# Interface substitutions in a nanobody against a Tessaracoccus protein

The target is an IraD/Gp25-like domain-containing protein from Tessaracoccus.

Target sequence: MSIVSRPAPAQPVRAPRQALSLAGAVVETILGRRPLHQLRPHLSGHAFLSLARYVEDPHLRRAAIRRVRSQMPTERAVEASVTLDLDGRALTCVLRLDVRRGAWRCTHLTVLTPLGAVAA

Starting nanobody sequence: QLQLVESGGGLVQPGGSLRLSCEASGFTVSTSIMAWYRQAPGKQRELVAFIATRGTTYYADSVKGRFTISRDNAKNTVYLQMNSLRPEDTAIYYCAKQGPRRLGPQPLYWGKGTPVTVSS

The predicted pose of the binder on its target:
């Protein structure tokens, strides 16, 4: 006996394996574990430029992946947050991935540092 | 002082070719990511191509297969070979030095630009 009728909640949309695999490959490239050229077809121009610039920072090659979180703000987009551990400090790698014609691409990439964090 | 000087622009008919040059001073082009951007009247500046320090290249979809970025370290110069030019390639072309994307803001350096007009 329920007086309140609600529509059934939509099932949570999980990020596709292809999108999560791409996010992982981008982060591996930042960490120096994957060559930059392999990522070229999988990022937008500005995101690929950002990736190229991060690859040239030797500090990031010492980092380790600590945690991966993702969500789908739409059915065609993934936002991923990858926590990196660098010298005892947490950094967050934020990625936006979008699908077009069945192909996922990273369209935005930023590594965030908290205010006052020191990058050694 | 860092300086970037573009040259080689001009008026060309559709289907023609131009080679743009970007002579750098104050730094070595092979130690930086070097890029070409363009800006058509009334539009935002867009990334055309870049070459990373280890030689990985990127081209925007609109120019892929027609444009080639290269560098000559002896002359400290970056080139953009533009073939099969179309009217939509009409723009001011800018050479840029992209600093590494270290944790924190990094400077971006631009040249003055060289105009390219493609018309019949």
């Amino acid at each position: 006996m329920s007086i309140v009728s609600r529509p059934a909640p939509a099932q949570p949309v999980r990020a596709p394996r292809q999108a999560l695999s791409l996010a992982g490959a981008v982060v591996e490239t930042i960490l120096g574990r994957r060559p930059l050229h392999q990522l070229r077809p999988h990022l937008s121009g500005h995101a690929f430029l950002s990736l190229a610039r991060y690859v040239e920072d030797p500090h990031l090659r010492r980092a380790a992946i600590r945690r991966v979180r993702s969500q789908m703000p739409t059915e065609r987009a993934v936002e991923a947050s990858v926590t990196l551990d660098l010298d005892g400090r947490a950094l967050t790698c934020v990625l936006r991935l979008d699908v077009r014609r069945g192909a996922w691409r990273c369209t935005h990439l930023t590594v965030l540092t908290p205010l006052g964090a020191v990058a050694a | 002082q860092l300086q970037l000087v573009e040259s080689g622009g001009g008026l060309v008919q559709p289907g023609g070719s131009l080679r743009l040059s970007c002579e750098a001073s104050g730094f070595t082009v092979s130690t930086s990511i070097m890029a070409w951007y363009r800006q058509a009247p009334g539009k935002q500046r867009e990334l055309v191509a870049f070459i990373a320090t280890r030689g990985t290249t990127y081209y925007a979809d609109s120019v892929k297969g027609r444009f080639t970025i290269s560098r000559d370290n002896a002359k400290n110069t970056v080139y953009l070979q533009m073939n099969s030019l179309r009217p939509e390639d009409t723009a001011i072309y800018y050479c840029a030095k992209q600093g590494p994307r270290r944790l924190g803001p990094q400077p971006l350096y631009w040249g003055k630009g060289t105009p390219v007009t493609v018309s019949s």

All structures, and every gain, loss or retention of binding, are computed rather than measured.

## Step 1

Predicted affinity following substitution of binder tyrosine 58 to isoleucine, glycine 99 to valine and glutamine 106 to valine turns out far lower. In the starting design, binder Tyr58 in CDR2 rests against target Gly45 and Phe48. In CDR3, Gly99 forms a backbone hydrogen bond to target Arg53, which binder Gln106 grazes. The variant cannot be placed reliably, so the loss cannot be traced to a particular contact. The starting design remains the incumbent, the best so far.

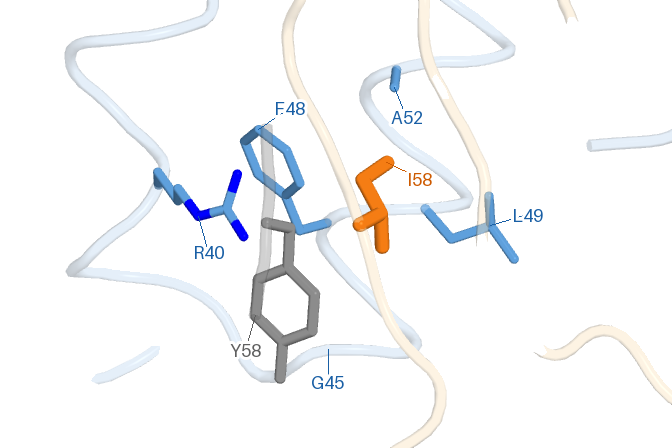
Binder tyrosine 58 to isoleucine near target Gly45 and Phe48, with the old side chain gray, the new one orange and target residues blue. These views use one predicted model apiece and draw its polar contacts as dashes; some don't hold up in repeat predictions, and the text doesn't count them.

## Step 2

Applied to the incumbent, tyrosine 58 to asparagine, glycine 99 to glutamate and glutamine 106 to glutamate are predicted to strongly disfavor binding. Glutamates could in principle pair with target Arg53, but no dependable complex emerges. Replacing the ring beside target Phe48 with a small polar group may contribute. The incumbent stands.

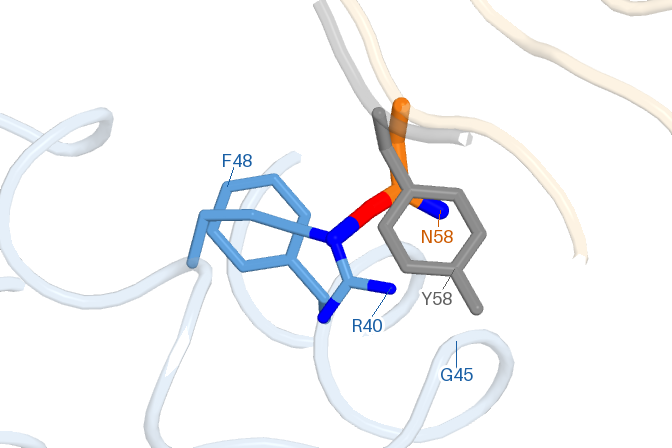
Binder tyrosine 58 to asparagine, with target Arg40, Gly45 and Phe48.

## Step 3

If the binder changes phenylalanine 50 to valine, threonine 56 to valine and glutamine 98 to arginine, the complex is expected to be much less stable. Binder Phe50 originally covers target Phe48, Leu49 and Ala52. Binder Thr56 meets target Leu36, His37 and Phe48, and binder Gln98 meets target Leu49. The variant's placement is uncertain, but a smaller side chain and a new charge plausibly suit this largely nonpolar patch poorly. Nothing is kept.

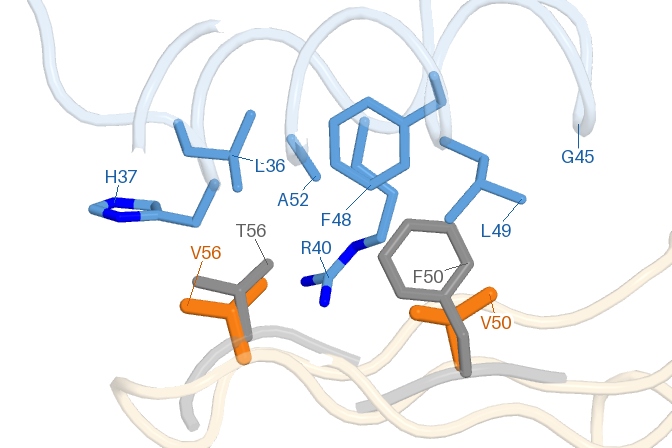
Binder threonine 56 to valine and phenylalanine 50 to valine, overlaid on the earlier pose near target Leu36, Phe48 and Leu49.

## Step 4

With threonine 57 to methionine, predicted affinity stays about level. Both residues form a backbone hydrogen bond to target Arg40. Because this CDR2 contact uses the main chain, the side chain probably matters little. The incumbent retains Thr57.

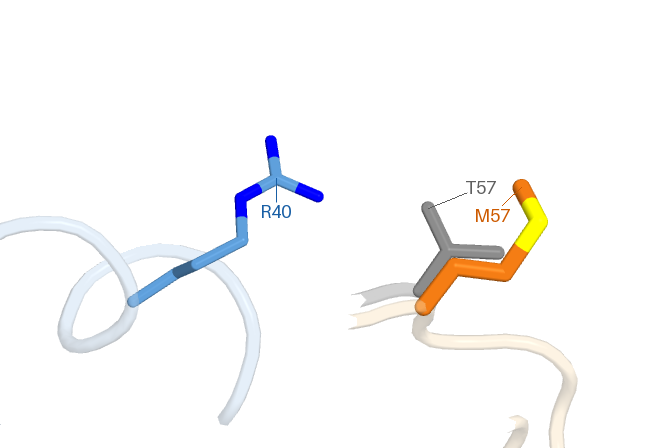
Binder threonine 57 to methionine beside target Arg40.

## Step 5

After substitution of glutamine 98 to valine, the binder is predicted to bind tighter. Val98 in CDR3 keeps the contact with target Leu49 and adds packing against target Arg53, although binder Arg102 loses its packing against target Asp57. A compact nonpolar group likely matches leucine and the hydrocarbon stem of arginine better than an amide does. This variant becomes the incumbent.

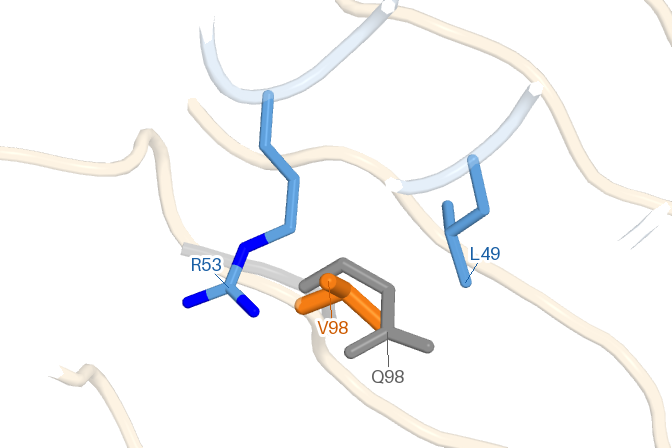
Binder glutamine 98 to valine, with target Leu49 and Arg53.

## Step 6

In the variant combining isoleucine 33 to methionine, threonine 56 to leucine and proline 100 to glutamine, the modelled interaction is greatly weakened. Binder Met33 in CDR1 trades target Glu56 for Leu49. Binder Leu56 only brushes target Leu36, giving up threonine's packing, and binder position 100 stays peripheral. The binder shifts, losing the bond from its Thr57 to target Arg40 and the contact from its Val98 to target Arg53. This suggests a broadly disturbed fit, and the incumbent stands.

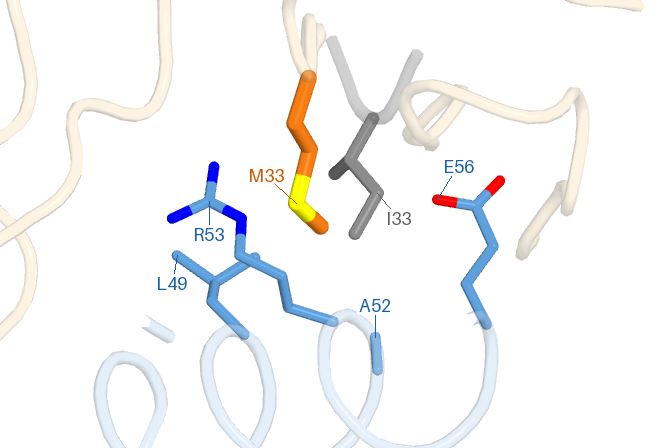
Binder isoleucine 33 to methionine, with target Leu49, Ala52, Arg53 and Glu56.

## Step 7

Computed affinity following phenylalanine 50 to methionine and threonine 57 to glutamate turns out essentially unchanged. Binder Met50 covers the same target patch as phenylalanine, suggesting that nonpolar bulk can suffice there. The binder repositions, its Glu57 makes no lasting contact and its Thr56 loses its packing. In possible compensation, binder Tyr58 reaches target Leu36 and His37, and framework Tyr37 reaches target Leu49. Neither substitution is kept.

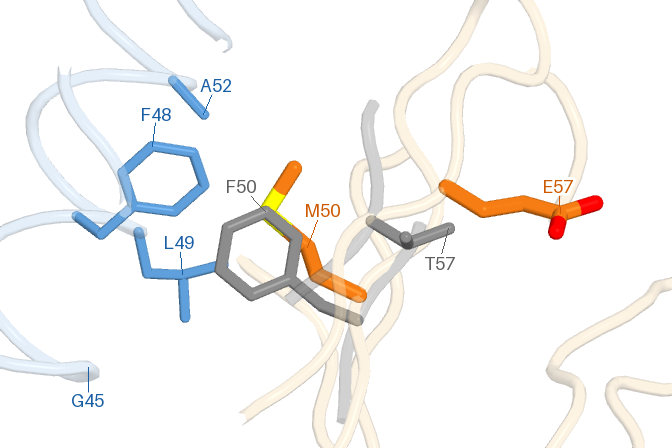
Binder phenylalanine 50 to methionine and threonine 57 to glutamate, with target Phe48, Leu49 and Ala52.

## Step 8

Applied to the incumbent, threonine 53 to aspartate and proline 100 to arginine strongly disfavor predicted binding. Binder Thr53 normally packs against target Glu56 and hydrogen-bonds to it through backbone and side chain, while binder Pro100 skims target Arg53 and Glu56. Each substitution could bring like charges together, though no reliable structure is available to confirm this. Both are dropped.

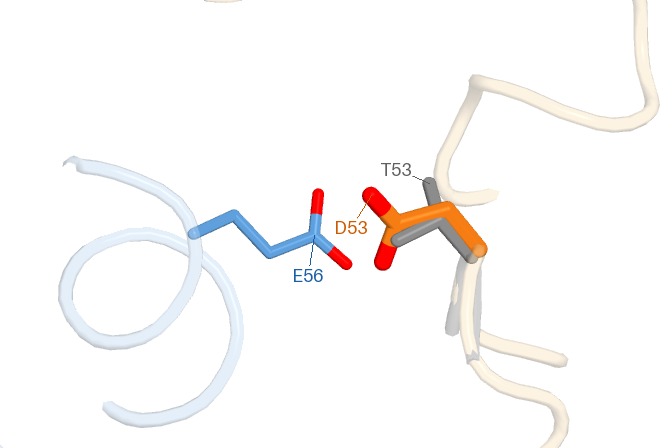
Binder threonine 53 to aspartate, overlaid on the earlier pose beside target Glu56.

## Step 9

If the binder changes only tyrosine 58 to arginine, the complex is expected to be far less stable. The incumbent's tyrosine lies against target Gly45 and Phe48, whereas the variant finds no well-defined orientation. A flat ring probably suits the surface exposed by a helical glycine and a neighboring phenylalanine better than a flexible cation does, consistent with steps 1 and 2. Binder Tyr58 stays.

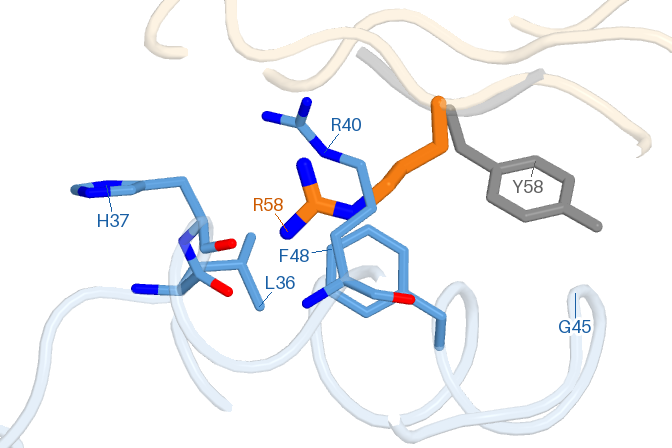
Binder tyrosine 58 to arginine, overlaid on the earlier pose near target Arg40, Gly45 and Phe48.

## Step 10

With alanine 52 to leucine, arginine 102 to isoleucine and glutamine 106 to leucine, affinity is predicted to increase. Binder Leu52 packs against target Glu56, which alanine hardly reaches. Binder Ile102 rests on target Asp57 and forms a backbone hydrogen bond to target Arg53. Binder Leu106 exchanges a backbone bond for packing along target Leu49, Ser50 and Arg53.

The binder also shifts, letting its Tyr37 hydrogen-bond to target His46 and contact target Leu49. Fuller coverage of the helix may explain the gain, which cannot be assigned to one substitution. This variant becomes the incumbent.

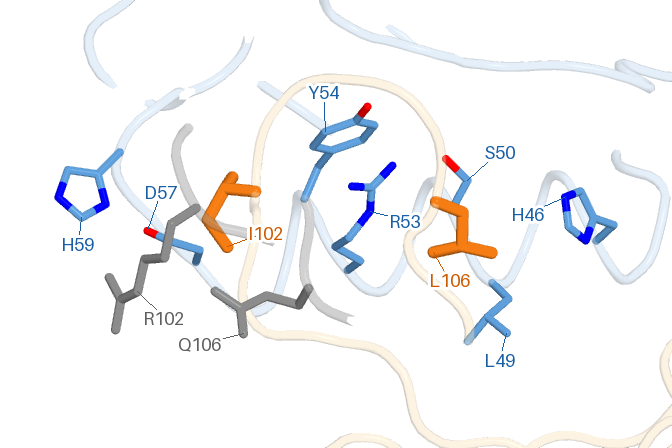
Binder arginine 102 to isoleucine and glutamine 106 to leucine, with target Leu49, Ser50, Arg53 and Asp57.

## Step 11

After leucine 52 to histidine and tyrosine 58 to leucine, the binder is predicted to bind much more loosely. Its His52 scarcely reaches target Glu56, and its Thr53 loses both packing and the backbone bond there. Binder Leu58 retains target Arg40 and Phe48 but loses target Leu36. Either CDR2 substitution could be responsible, and neither is kept.

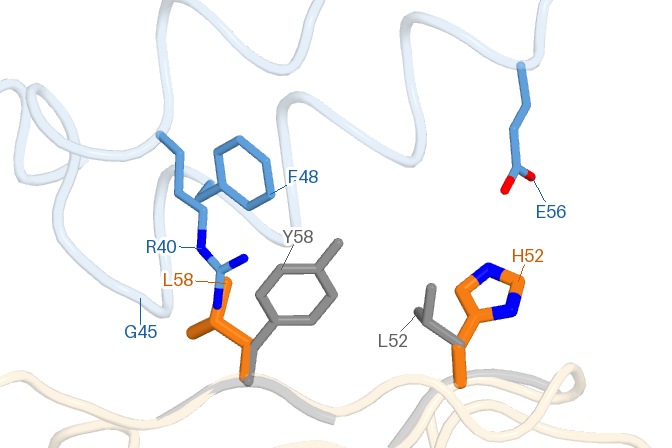
Binder tyrosine 58 to leucine and leucine 52 to histidine near target Phe48 and Glu56, with the old binder overlaid on the new pose.

## Step 12

In the variant with arginine 101 to serine, leucine 103 to phenylalanine and glycine 104 to threonine, the computed interaction is sharply weakened. Binder Ser101 keeps the backbone bond to target Arg53, but binder Phe103 leaves target Leu91 and Val111. Binder Thr104 lacks glycine's backbone bonds to target Arg53, Tyr54 and Val111, and binder Tyr37 loses its bond to target His46. CDR3 appears less well seated, with no single cause isolated. The incumbent stands.

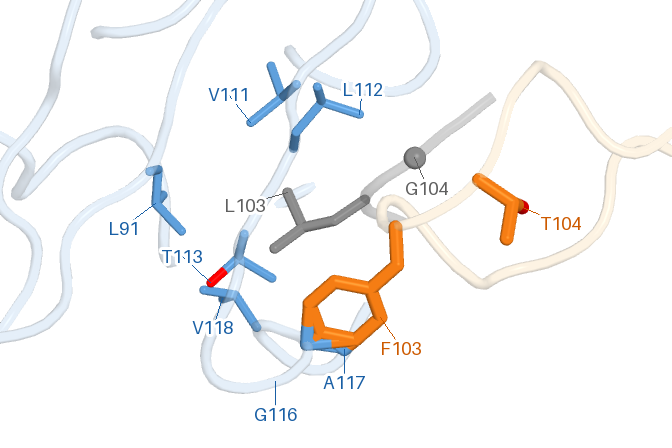
Binder leucine 103 to phenylalanine and glycine 104 to threonine, with target Leu91, Val111 and Thr113.

## Step 13

Predicted affinity following threonine 53 to tyrosine, isoleucine 102 to asparagine and leucine 106 to valine turns out much lower. Binder Tyr53 still touches target Glu56 but loses the hydrogen bonds. Binder Asn102 packs against target Ala120 instead of Asp57, and the shorter binder Val106 no longer reaches target Leu49. Lost polar and nonpolar contacts may both contribute. The variant is discarded.

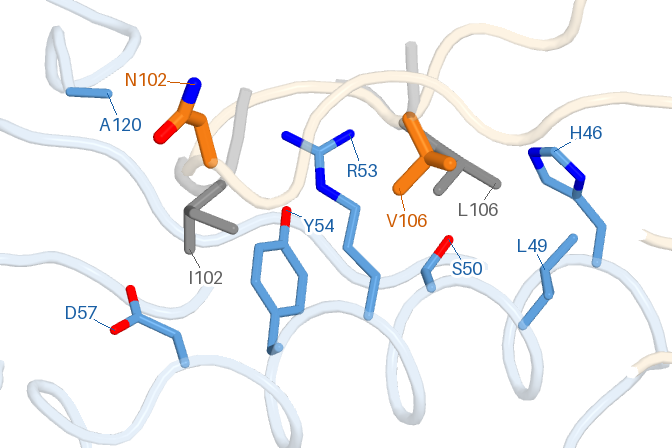
Binder isoleucine 102 to asparagine and leucine 106 to valine, with target Leu49, Arg53, Asp57 and Ala120.

## Step 14

Applied to the incumbent, isoleucine 33 to tryptophan, isoleucine 102 to glutamate and leucine 103 to isoleucine are expected to heavily disfavor binding. Beforehand, binder Ile33 sits against target Arg53 and Glu56, and binder Leu103 against target Leu91 and Val111. Tryptophan might crowd the helix, and binder Glu102 might repel target Asp57, but without a trustworthy structure both ideas are conjecture. Nothing is carried forward.

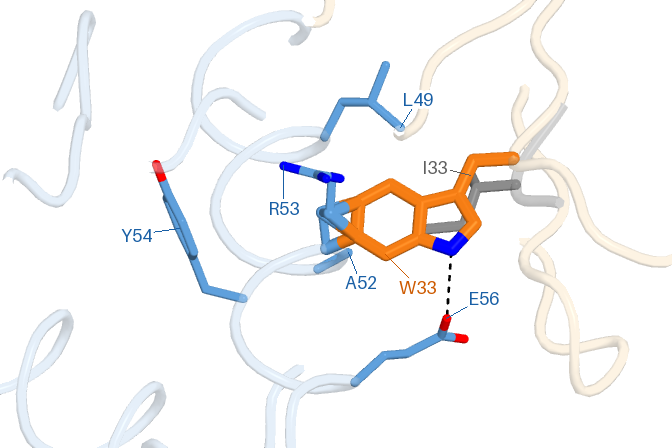
Binder isoleucine 33 to tryptophan, with target Ala52, Arg53 and Glu56.

## Step 15

If the binder changes only leucine 52 to histidine, the modelled complex is far less stable. His52 still packs against target Glu56, yet binder Thr53 again loses its backbone bond and packing there. The ring apparently unsettles its neighbor, an effect that could by itself account for step 11. The incumbent retains Leu52.

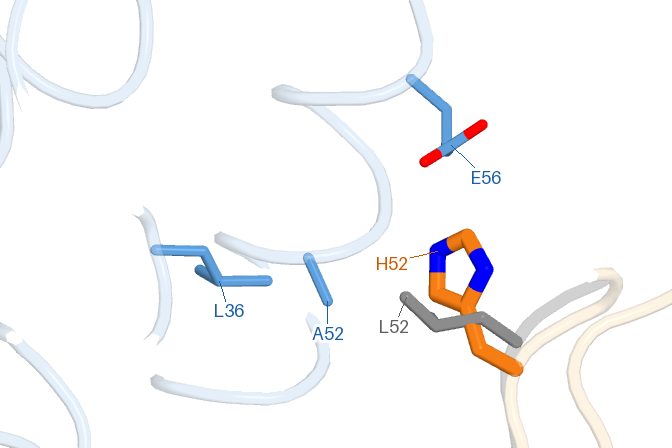
Binder leucine 52 to histidine, with target Leu36, Ala52 and Glu56.

## Step 16

With valine 98 to tryptophan and leucine 103 to methionine, affinity is expected to fall steeply. Binder Val98 fits against target Leu49 and Arg53, and binder Leu103 against target Leu91 and Val111. An indole may be too large for the valine's site, but the variant yields no convincing complex and methionine's role is unresolved. The incumbent stands.

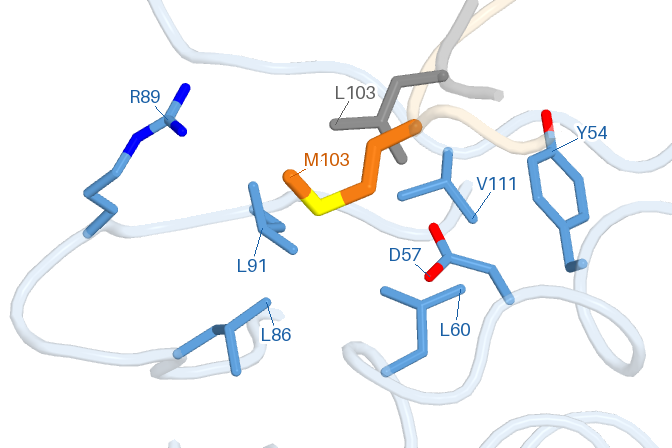
Binder leucine 103 to methionine, with target Tyr54, Leu91 and Val111.

## Step 17

After glycine 104 to isoleucine and proline 107 to glutamate, the binder is predicted to bind tighter. Binder Ile104 keeps the backbone bond to target Arg53 but loses those to target Tyr54 and Val111. Binder Glu107 only grazes target Arg53, against which proline packs. Elsewhere, binder Arg54 gains a backbone bond to target Glu56, while target Arg53 gains packing from binder Ile102 and loses its bond to binder Arg101. These mixed changes do not clearly explain the improvement, although the new glutamate may attract the target arginine. Both substitutions enter the incumbent.

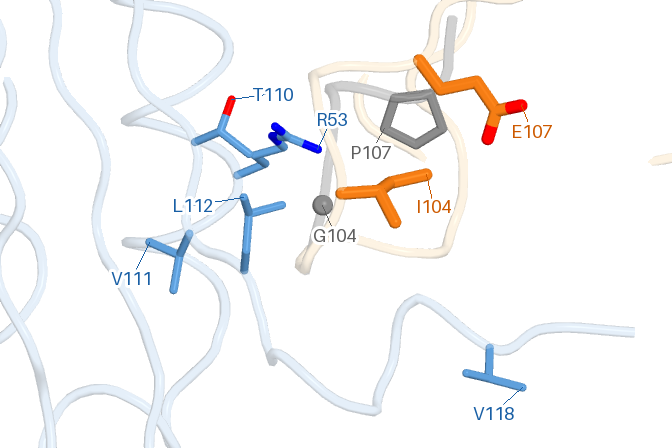
Binder glycine 104 to isoleucine and proline 107 to glutamate, with target Arg53, Thr110 and Val111.

## Step 18

In the variant pairing leucine 103 to valine with leucine 106 to histidine, the predicted interaction is severely weakened. In the incumbent, Leu103 contacts target Val111 and Thr113, while binder Leu106 spans target His46, Leu49, Ser50 and Arg53. Shortening one and making the other polar plausibly erodes this packing, though the variant's position is unresolved. Both leucines stay.

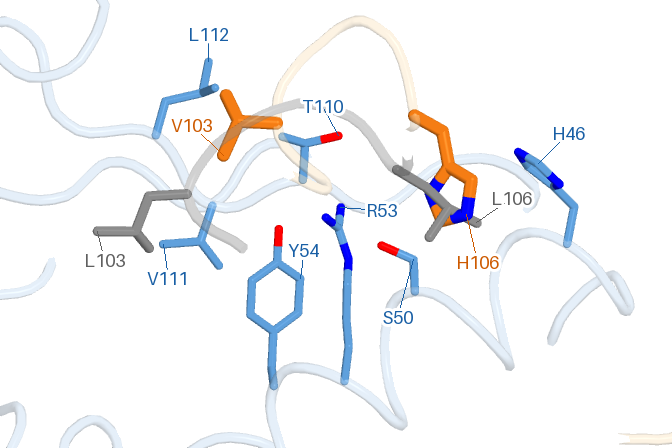
Binder leucine 103 to valine and leucine 106 to histidine, overlaid on the earlier pose near target His46, Arg53 and Val111.

## Step 19

Computed affinity following proline 100 to threonine and leucine 103 to phenylalanine turns out about the same. Binder position 100 has no persistent contact either way. Binder Phe103 keeps target Val111 and Thr113 and adds target Tyr54 and Leu60, without evident benefit. Its tolerance here suggests that the loss in step 12 depends on the accompanying substitutions or loop context. The incumbent is unchanged.

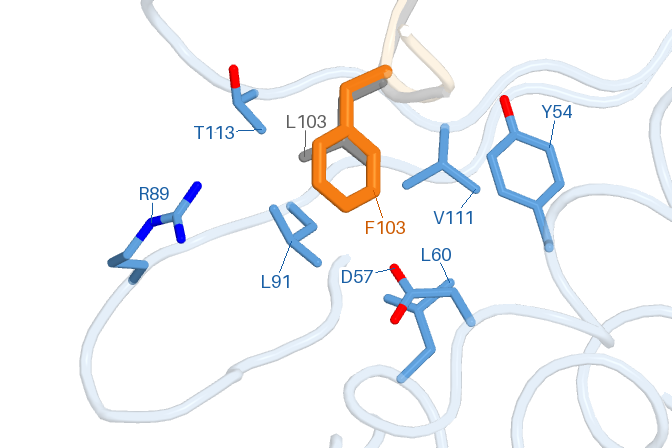
Binder leucine 103 to phenylalanine, with target Tyr54, Leu60, Val111 and Thr113.

## Final design and target preferences

The best design is the incumbent from step 17, which also carries the substitutions of steps 5 and 10. It is predicted to bind far better than the starting nanobody, and its interface is modelled with confidence.

Final sequence: QLQLVESGGGLVQPGGSLRLSCEASGFTVSTSIMAWYRQAPGKQRELVAFILTRGTTYYADSVKGRFTISRDNAKNTVYLQMNSLRPEDTAIYYCAKVGPRILIPLELYWGKGTPVTVSS

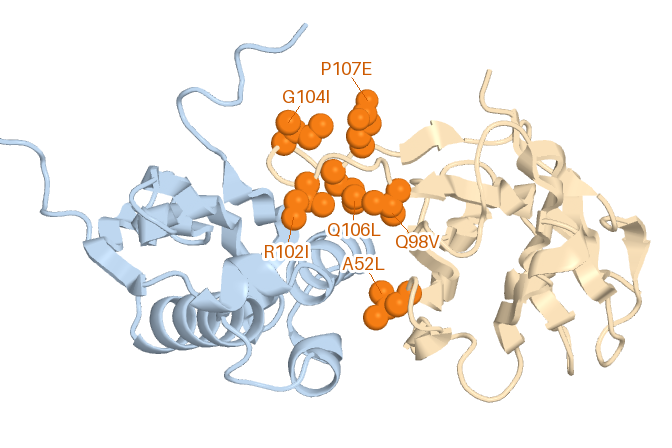
The final complex, with the target pale blue, the binder pale orange and side chains that differ from the start as orange spheres.

The predictions favor largely nonpolar coverage of the target's helical face from Gly45 to Glu56. On the binder, this means tyrosine at 58 and phenylalanine or possibly methionine at 50 around target Phe48. A compact valine at binder position 98 and leucine at 106 cover target Leu49, while binder Ile33 and Ile102 pack against target Arg53. Binder position 103 accommodates leucine or phenylalanine against target Val111 and Thr113.

The favored polar anchor is binder Thr53, hydrogen-bonded to target Glu56 with binder Leu52 alongside. Bonds from binder Tyr37 to target His46, and from the CDR3 backbone to target Arg53 and Tyr54, supplement it. Binder positions 57 and 100 tolerate some variation.

The predictions most clearly disfavor histidine at binder position 52 and arginine at 58. Combined substitutions suggest, less firmly, avoiding tryptophan at 33 or 98, replacement of Thr53, valine at 50, 103 or 106, and acidic side chains facing target Glu56 or Asp57.